# Reshaping a nanobody against a bacterial globin

This nanobody covers a largely helical surface on a globin domain-containing protein from Roseobacteraceae, where small and nonpolar side chains lie beside a cluster of acidic ones. All structures and binding effects here are computed estimates that would need confirming by experiment.

Target sequence: MPSSHQIVAVRRSFLLASSRDDALVANFYGLLFSENPGLRAIFPQDMRGQHSKLKDMLQTALTSLHTPRALIAPLKALGARHQGYGARPEHYPVVASTLIATLREATGPLWTEETEDAWSAVLGFVAEHMIAGAKEAAAAA

Starting nanobody: EVQLVESGGGVVQPGGSLRLSCVASRIDFRYATMAWYRQTPGNQRDWLATIISRRYAFYADSVKGRFTVSRDNAKNTVYLQMNSLRPEDTALYYCRDFNNGYWGQGTLVTVSS

Backbone model:
Amino acid sequence: MPSSHQIVAVRRSFLLASSRDDALVANFYGLLFSENPGLRAIFPQDMRGQHSKLKDMLQTALTSLHTPRALIAPLKALGARHQGYGARPEHYPVVASTLIATLREATGPLWTEETEDAWSAVLGFVAEHMIAGAKEAAAAA
Amino acid sequence: EVQLVESGGGVVQPGGSLRLSCVASRIDFRYATMAWYRQTPGNQRDWLATIISRRYAFYADSVKGRFTVSRDNAKNTVYLQMNSLRPEDTALYYCRDFNNGYWGQGTLVTVSS
């Protein structure tokens, strides 16, 4: 579970990054696919919907961090869908680190080690429950 | 250019423990995402663990609870502590600097009686 200090750091840095860079999500996917070209195949040809889904998911997650148990079921459902697309457990750290790198670039010198740790904790929580949802879906099939 | 040097491999009995090290140079190690993989003959490299911060790590199911990844940023080093080793853990072990896609040269771990 992320701490209250980590939740504050994540919310603050996301607002800063978003205010400075309207292309934040596009930059994320650009970096993800340039460093991991094999991942492109598990995403749709038209990425406009994926940009919107990621932005909405981040905003929803950040809004709900004060009640993180409310995110568990949606995150498990999201993980189950991504397994159907070919996502594997080793992909989740790739996505998390790419998002962190994107946010770090958008905030520049204001990015701190505390901010890095806070995003790692939040994205670790997200990935944990997505992976668990994917495993539950595989077991039920 | 980035250089990754693994060390600490060797021969160990089943049930034993071993700690691998990977020293990185010429990267900003504070923010480096570091991973461990292993490879047996005739197979692709298998992902084992990734550390995305000083304390946040992800593990493959096959090693969860037995292997622990950690890092020491002052020494530019990532570690893999391997406990309760089994003969099927015999492999060439690689570290990877995920942000730059670099691989080390590997260190051999042999688990045999």
């Amino acid at each position: 579970m992320p701490s209250s200090h980590q939740i504050v750091a994540v919310r603050r840095s996301f607002l800063l990054a978003s205010s400075r860079d309207d292309a934040l999500v596009a930059n994320f996917y650009g970096l993800l696919f340039s460093e991991n070209p094999g991942l492109r195949a598990i995403f749709p040809q038209d990425m406009r919907g994926q940009h919107s889904k990621l932005k909405d998911m981040l905003q929803t997650a950040l809004t709900s961090l004060h009640t993180p148990r409310a995110l568990i079921a949606p995150l498990k459902a999201l993980g189950a869908r991504h397994q159907g697309y070919g996502a594997r457990p080793e992909h989740y750290p790739v996505v998390a680190s790419t998002l962190i790198a994107t946010l770090r670039e958008a905030t520049g010198p204001l990015w701190t080690e505390e901010t890095e740790d806070a995003w790692s904790a939040v994205l670790g929580f997200v990935a944990e429950h997505m992976i668990a949802g994917a495993k539950e879906a595989a077991a039920a099939a | 250019e980035v250089q990754l040097v693994e060390s600490g491999g060797g021969v160990v009995q089943p049930g034993g423990s071993l700690r691998l090290s990977c020293v990185a140079s010429r990267i900003d190690f504070r923010y480096a995402t570091m991973a461990w993989y292993r490879q047996t003959p005739g197979n692709q490299r298998d992902w084992l663990a990734t550390i995305i911060s000083r304390r946040y790590a992800f593990y493959a199911d096959s090693v969860k609870g037995r292997f622990t990844v950690s890092r020491d940023n002052a020494k530019n080093t990532v570690y893999l502590q391997m406990n309760s080793l089994r003969p099927e853990d015999t492999a060439l072990y690689y570290c990877r600097d995920f942000n730059n896609g670099y691989w080390g040269q590997g260190t051999l771990v042999t688990v045999s009686s």

Residues are numbered sequentially along each chain, without an antibody numbering scheme. Swaps are always in the binder, and the residues they touch are the target's. Each variant is compared with the template, the best design so far.

## Tyr31Ala + Tyr56Gly

Tyr31 in CDR1 rests on target Arg104, Trp111 and Glu116, and Tyr56 in CDR2 covers Ser120, Ala121 and Gly124. Does removing both rings improve binding?

Prediction: No, it stays about the same. Ala31 loses contact and Gly56 only grazes Ser120. New hydrogen bonds from binder Thr33 and Ser53 may compensate.

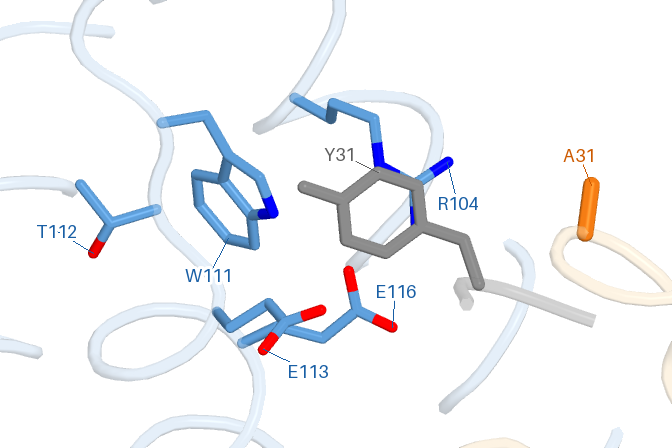
Tyr31Ala near target Arg104, Trp111 and Glu116, with the old side chain gray, the new one orange and target residues blue. The close-ups each come from a single predicted structure, whose polar contacts are dashed; the description keeps to bonds found in a majority of the models.

## Thr33Ser + Ser53Gly + Arg55Thr

Thr33 in CDR1 leans on target Ser97, while Ser53 and Arg55 in CDR2 brush Asp117 and its surroundings. Is binding diminished by these swaps?

Prediction: No, it is essentially undiminished. The replacements make only faint contacts, and there was probably little to lose.

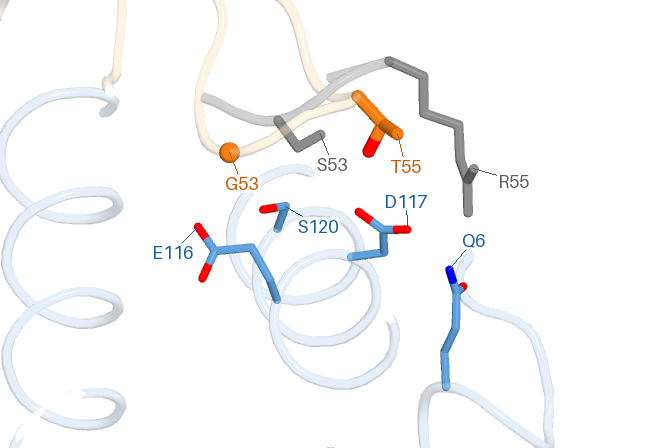
Ser53Gly and Arg55Thr with target Gln6, Glu116, Asp117 and Ser120.

## Tyr31Ile + Thr33Asn

Tyr31 lies against the target's Trp111 patch, and Thr33 against Ser97. Would this variant be a stronger or a weaker candidate?

Prediction: Neither; it seems equivalent. Ile31 hardly reaches Arg104, but Asn33 hydrogen-bonds to Ser97, perhaps offsetting the lost ring.

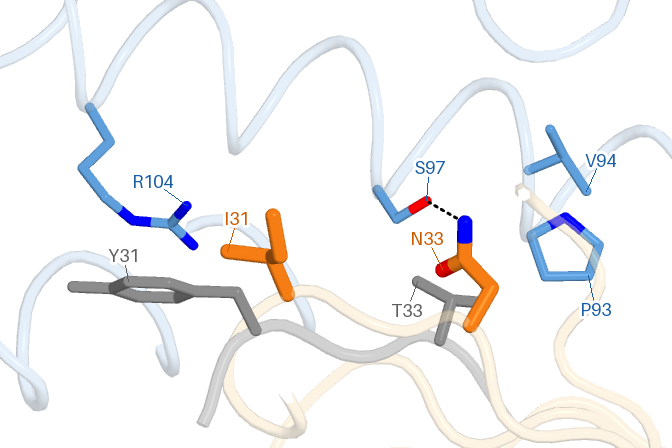
Tyr31Ile and Thr33Asn near target Ser97 and Arg104, with the old binder laid onto the new pose.

## Tyr56Thr

Tyr56 spreads across target Ser120, Ala121 and Gly124. Would threonine hurt how the binder sticks?

Prediction: No, it should help. Thr56 nestles against Ser120 and hydrogen-bonds to its backbone. A short hydroxyl side chain apparently suits this stretch of helix, where small residues leave the backbone accessible. This becomes the template.

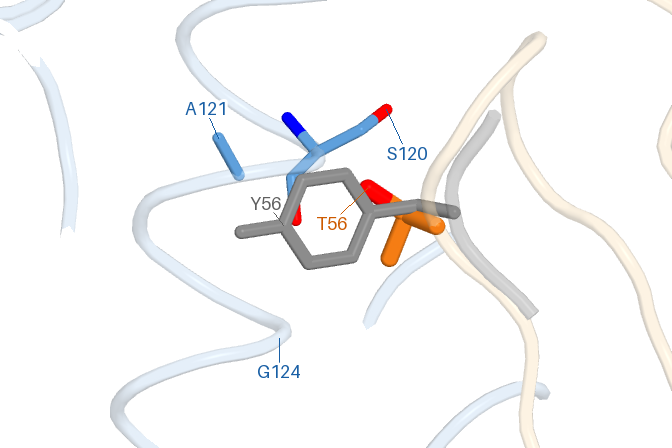
Tyr56Thr with target Ser120, Ala121 and Gly124.

## Tyr31Phe + Arg55Thr + Phe98Leu

Tyr31 meets target Arg104, Trp111 and Glu116, Arg55 has no stable partner, and Phe98 in CDR3 rests on Val94. Is binding better after these swaps?

Prediction: Better, yes. Phe31 also reaches Thr112 and Glu113, Thr55 stays free, and Leu98 only skims Val94. Binder Ser53 and Arg54 gain contacts with target Asp117. The loops may be seated more closely, though no single swap can take credit. All three join the template.

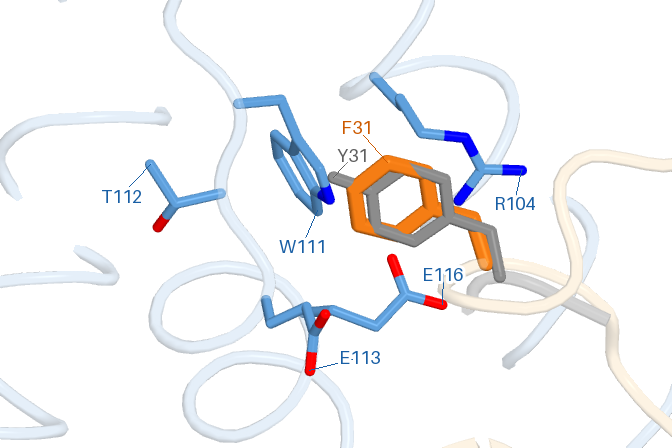
Tyr31Phe with target Arg104, Trp111, Thr112, Glu113 and Glu116.

## Thr56Asn

Thr56 sits against target Ser120. Does asparagine make the binder hold better?

Prediction: No, it binds worse. Asn56 hydrogen-bonds to Ser120, but binder Arg54 loses its backbone hydrogen bond to Asp117. Threonine's compact, branched shape may fit better, so it stays.

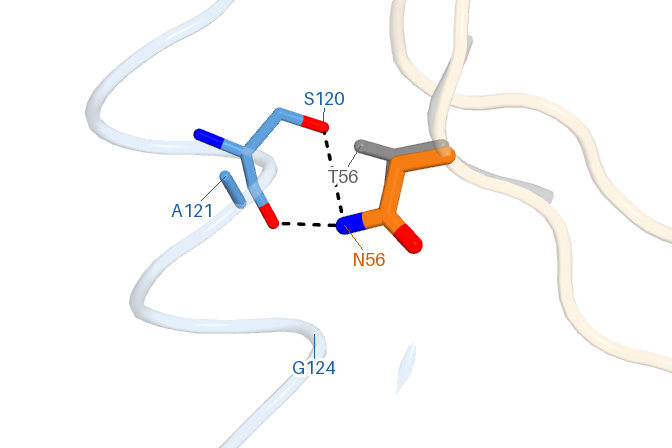
Thr56Asn with target Ser120, Ala121 and Gly124.

## Phe31Tyr

Phe31 covers target Arg104, Trp111, Thr112, Glu113 and Glu116. Is binding diminished when the hydroxyl returns?

Prediction: No, it is about the same. Tyr31 touches the same residues, suggesting that the hydroxyl matters little. The template keeps Phe31.

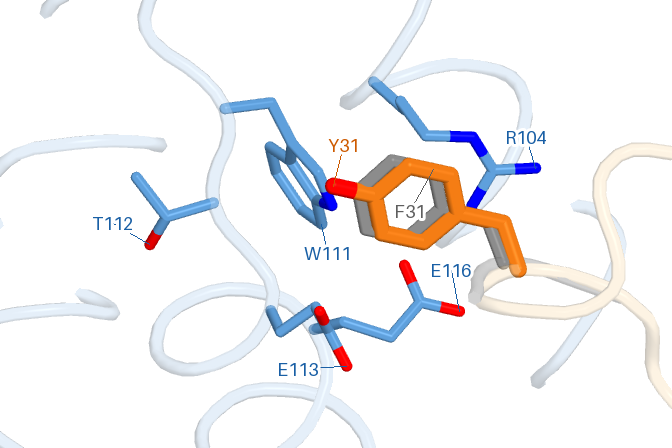
Phe31Tyr with target Arg104, Trp111, Thr112, Glu113 and Glu116.

## Phe31Tyr + Thr50Gln + Ser53Trp

Phe31 occupies the target's Trp111 patch, while in CDR2 Thr50 touches Pro93 and Ser53 touches Asp117. Is this a stronger or a weaker candidate?

Prediction: Much weaker, it seems. The binder cannot be placed reliably, so its contacts are unknown. Phe31Tyr alone was harmless, which points to crowding by Gln50, Trp53 or both.

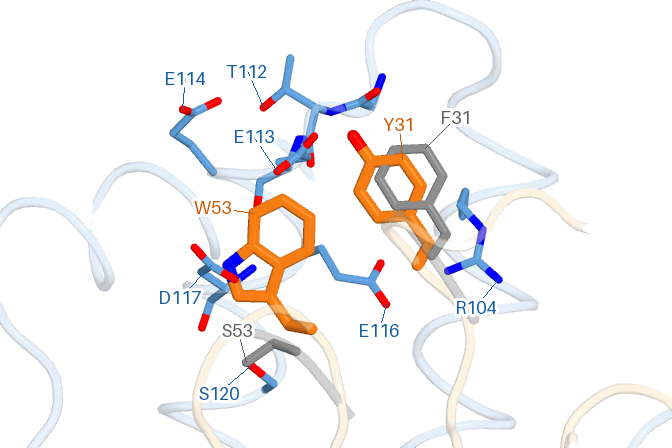
Phe31Tyr and Ser53Trp near target Trp111, Asp117 and Ser120, with the variant laid onto the earlier design's pose.

## Arg30Lys

Arg30 in CDR1 lies against target Glu113. Would lysine hurt binding?

Prediction: No, likely no real effect. Lys30 keeps that contact, and either long, positive side chain plausibly suits this acidic edge. Arg30 stays.

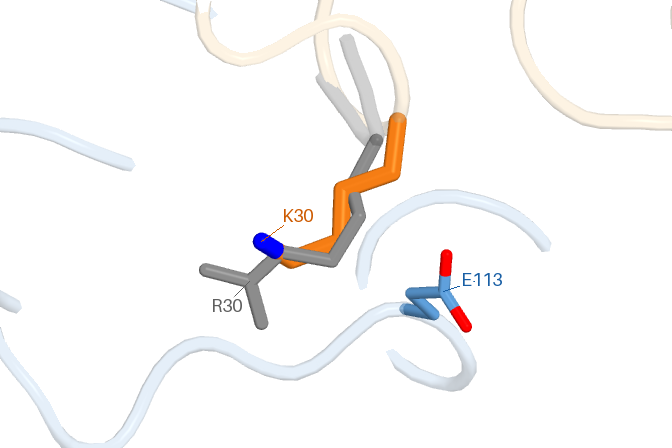
Arg30Lys with target Glu113.

## Ser53Gly + Ala57Thr

Ser53 presses on target Asp117, while Ala57, also in CDR2, has no lasting contact. Is binding better after this pair?

Prediction: Better, yes. Gly53 touches the target only lightly and Thr57 has no steady partner, but their neighbors gain: Ile52 meets Ser97, Arg54 leans on Asp117, and Thr56 bonds to the Ser120 backbone. Glycine may let the loop settle closer, although an earlier variant containing it showed no gain and Thr57 could contribute. Both swaps enter the template.

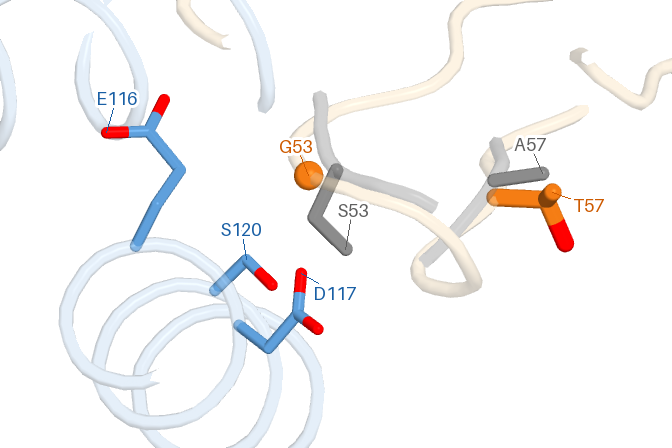
Ser53Gly and Ala57Thr with target Glu116, Asp117 and Ser120.

## Arg30Tyr + Ile52Thr

Arg30 touches target Glu113. Ile52 in CDR2 sits among Pro93, Ala96, Ser97 and Ser120, with a backbone hydrogen bond to the last. Do these swaps improve binding?

Prediction: No, it gets far worse. Tyr30 still meets Glu113, but Thr52 makes only glancing contacts, and binder Arg54 loses its salt bridge to Glu114. Lost nonpolar contact and lost positive charge could both matter.

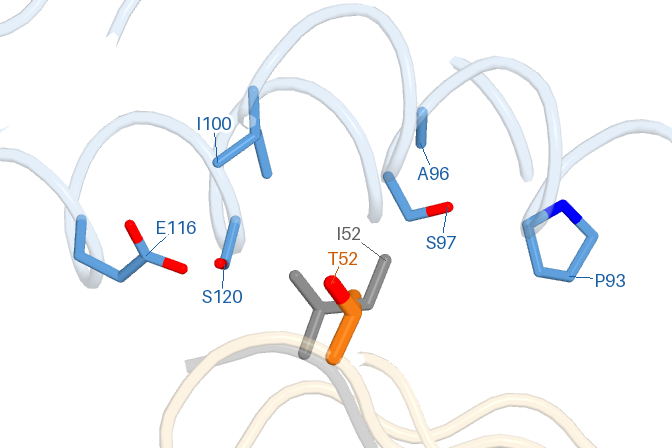
Ile52Thr with target Pro93, Ala96, Ser97, Ile100, Glu116 and Ser120.

## Thr33Ile + Arg54Pro + Asn99Thr

Thr33 rests on target Ser97, Arg54 forms salt bridges with Glu114 and Asp117, and Asn99 in CDR3 brushes Glu35, Ser97, Ala101 and Arg104. Is binding diminished in this variant?

Prediction: Yes, greatly, and no trustworthy pose emerges. Proline is the likeliest cause, since it removes the charge and constrains the backbone, but it is not tested alone.

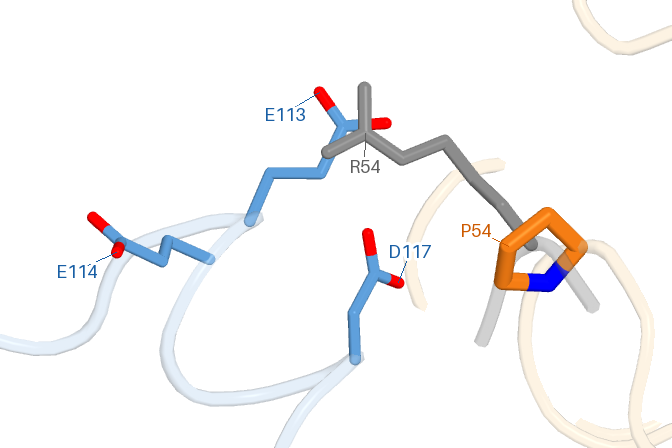
Arg54Pro with target Glu113, Glu114 and Asp117.

## Thr33Ser

Thr33 touches target Ser97. Would serine make a stronger or a weaker candidate?

Prediction: Neither; it seems equivalent. The contact becomes faint, so threonine's methyl group probably adds little. The template is unchanged.

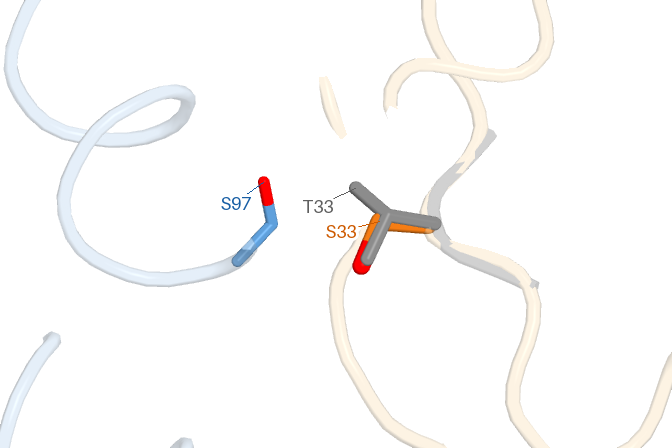
Thr33Ser with target Ser97.

## Thr56Leu + Leu98Ile + Asn99Phe

Thr56 now hydrogen-bonds to target Ser120 and Ala121. Leu98 skims Val94, and Asn99 hovers near Glu35 and Ala101. Would these swaps hurt?

Prediction: Yes, they are expected to. Ile98 makes little contact, while Phe99 spreads over target Leu31, Glu35, Ser97, Thr98 and Ala101. Leu56 touches Ser120 and Gly124 without hydrogen bonds, and binder Arg54 loses Glu113 and Glu114. The added surface apparently cannot repay those losses.

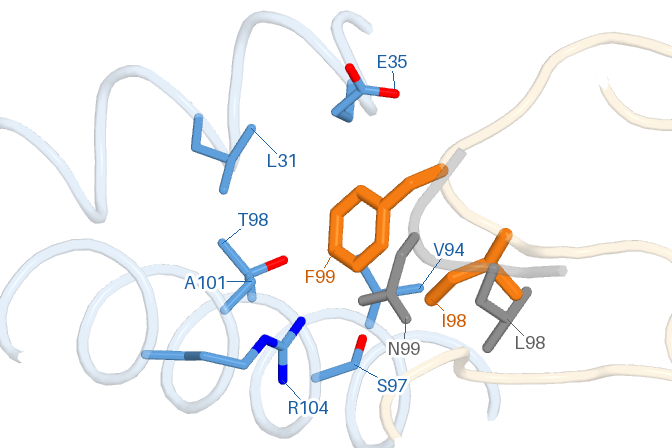
Asn99Phe and Leu98Ile near target Leu31, Glu35, Val94, Ser97 and Ala101.

## Arg30Tyr + Thr50Leu + Thr56Asn

Arg30 meets target Glu113, Thr50 meets Pro93, and Thr56 bonds to Ser120 and Ala121. Is binding better after these swaps?

Prediction: No, it is far worse. Tyr30 gains a hydrogen bond to Asp117, Leu50 keeps Pro93, and Asn56 bonds to the Ser120 backbone. However, binder Trp47 loses Pro89, and Arg54 loses Glu113 and Glu114. Asn56 was unfavorable alone, and the other swaps may add to the cost.

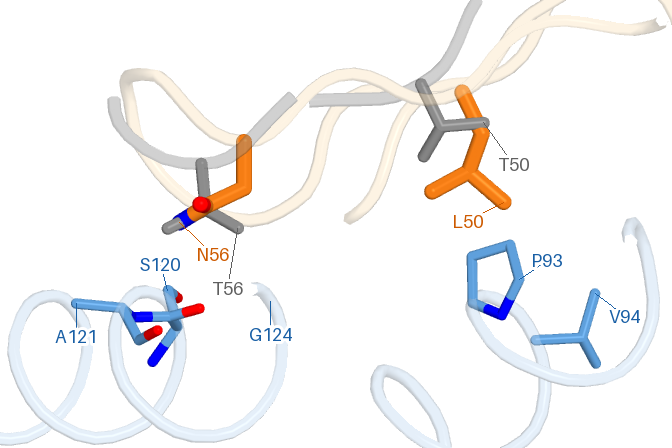
Thr56Asn and Thr50Leu with target Pro93, Val94, Ser120, Ala121 and Gly124.

## Ile52Val + Asn99Thr

Ile52 spans target Pro93, Ala96, Ser97 and Ser120, while Asn99 makes only light contacts. Does this pair improve binding?

Prediction: No, it stays about the same. Val52 keeps only Ser120, including the backbone hydrogen bond, and Thr99 remains peripheral. A smaller nonpolar residue seems tolerable at 52, perhaps helped by a new bond from binder Thr33 to Ser97.

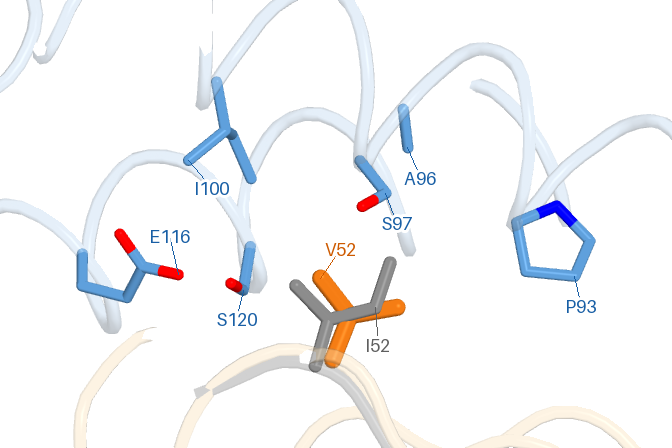
Ile52Val with target Pro93, Ala96, Ser97, Ile100, Glu116 and Ser120.

## Phe31Met + Gly53Asn

Phe31 covers the target's Trp111 patch, and Gly53 lies just off Glu116, Asp117 and Ser120. Is binding diminished here?

Prediction: Yes, sharply. Met31 retains only Arg104 and Glu116. Asn53 hydrogen-bonds to Asp117, but binder Ile52 loses Ser97 and Ser120, and Arg30 loses Glu113. Both loops may have shifted out of place.

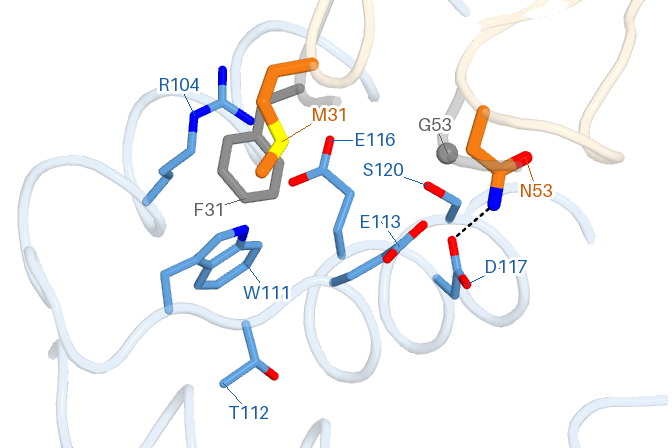
Phe31Met and Gly53Asn near target Arg104, Trp111, Glu116, Asp117 and Ser120.

## Gly53Asn

Gly53 brings no side chain to target Asp117 and Ser120. Would asparagine alone make a stronger or a weaker candidate?

Prediction: Weaker, it seems. Asn53 bonds to Asp117 and touches Ser120, but binder Ile52 loses Ser97, and Arg54 loses Glu113 and Glu114. The side chain probably props the loop away. The drop is smaller than with Met31 included, suggesting that the ring at 31 matters in this template.

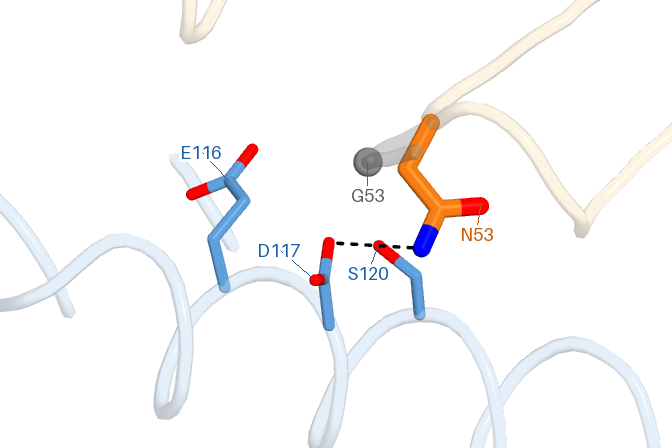
Gly53Asn with target Glu116, Asp117 and Ser120.

## The best design

The best design carries Tyr31Phe + Ser53Gly + Arg55Thr + Tyr56Thr + Ala57Thr + Phe98Leu. It is predicted to bind far better than the start, with a confidently modelled interface.

Final nanobody: EVQLVESGGGVVQPGGSLRLSCVASRIDFRFATMAWYRQTPGNQRDWLATIIGRTTTFYADSVKGRFTVSRDNAKNTVYLQMNSLRPEDTALYYCRDLNNGYWGQGTLVTVSS

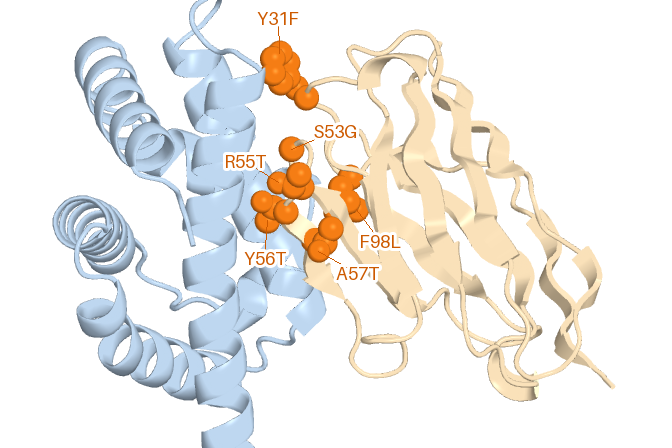
The final complex, with the target pale blue, the binder pale orange and side chains that differ from the start as orange spheres.

## What this target wants

The predictions favor a CDR2 that lies close to the target's helices. That means a branched nonpolar residue at binder position 52, very little bulk at 53, arginine at 54 for target Glu114 and Asp117, and threonine at 56 to hydrogen-bond with Ser120 and Ala121.

In CDR1, they favor arginine or lysine at 30 beside target Glu113, and phenylalanine or tyrosine at 31 over Trp111, although early variants tolerated losing that ring. Position 33 is more forgiving. Binder Trp47, Thr50 and Phe58 cover the target's Pro89 to Pro93 region, and Asp61 pairs with target Lys135; of these, only Thr50 was varied.

The clearest swaps to avoid are asparagine at 53 or 56, each predicted to weaken binding alone. Tyrosine at 30, methionine at 31, larger residues at 50, threonine at 52, tryptophan at 53, proline at 54 and leucine at 56 are suspect, but appear only in combinations. On this surface, the predictions seldom reward a new contact that costs the neighboring residues theirs.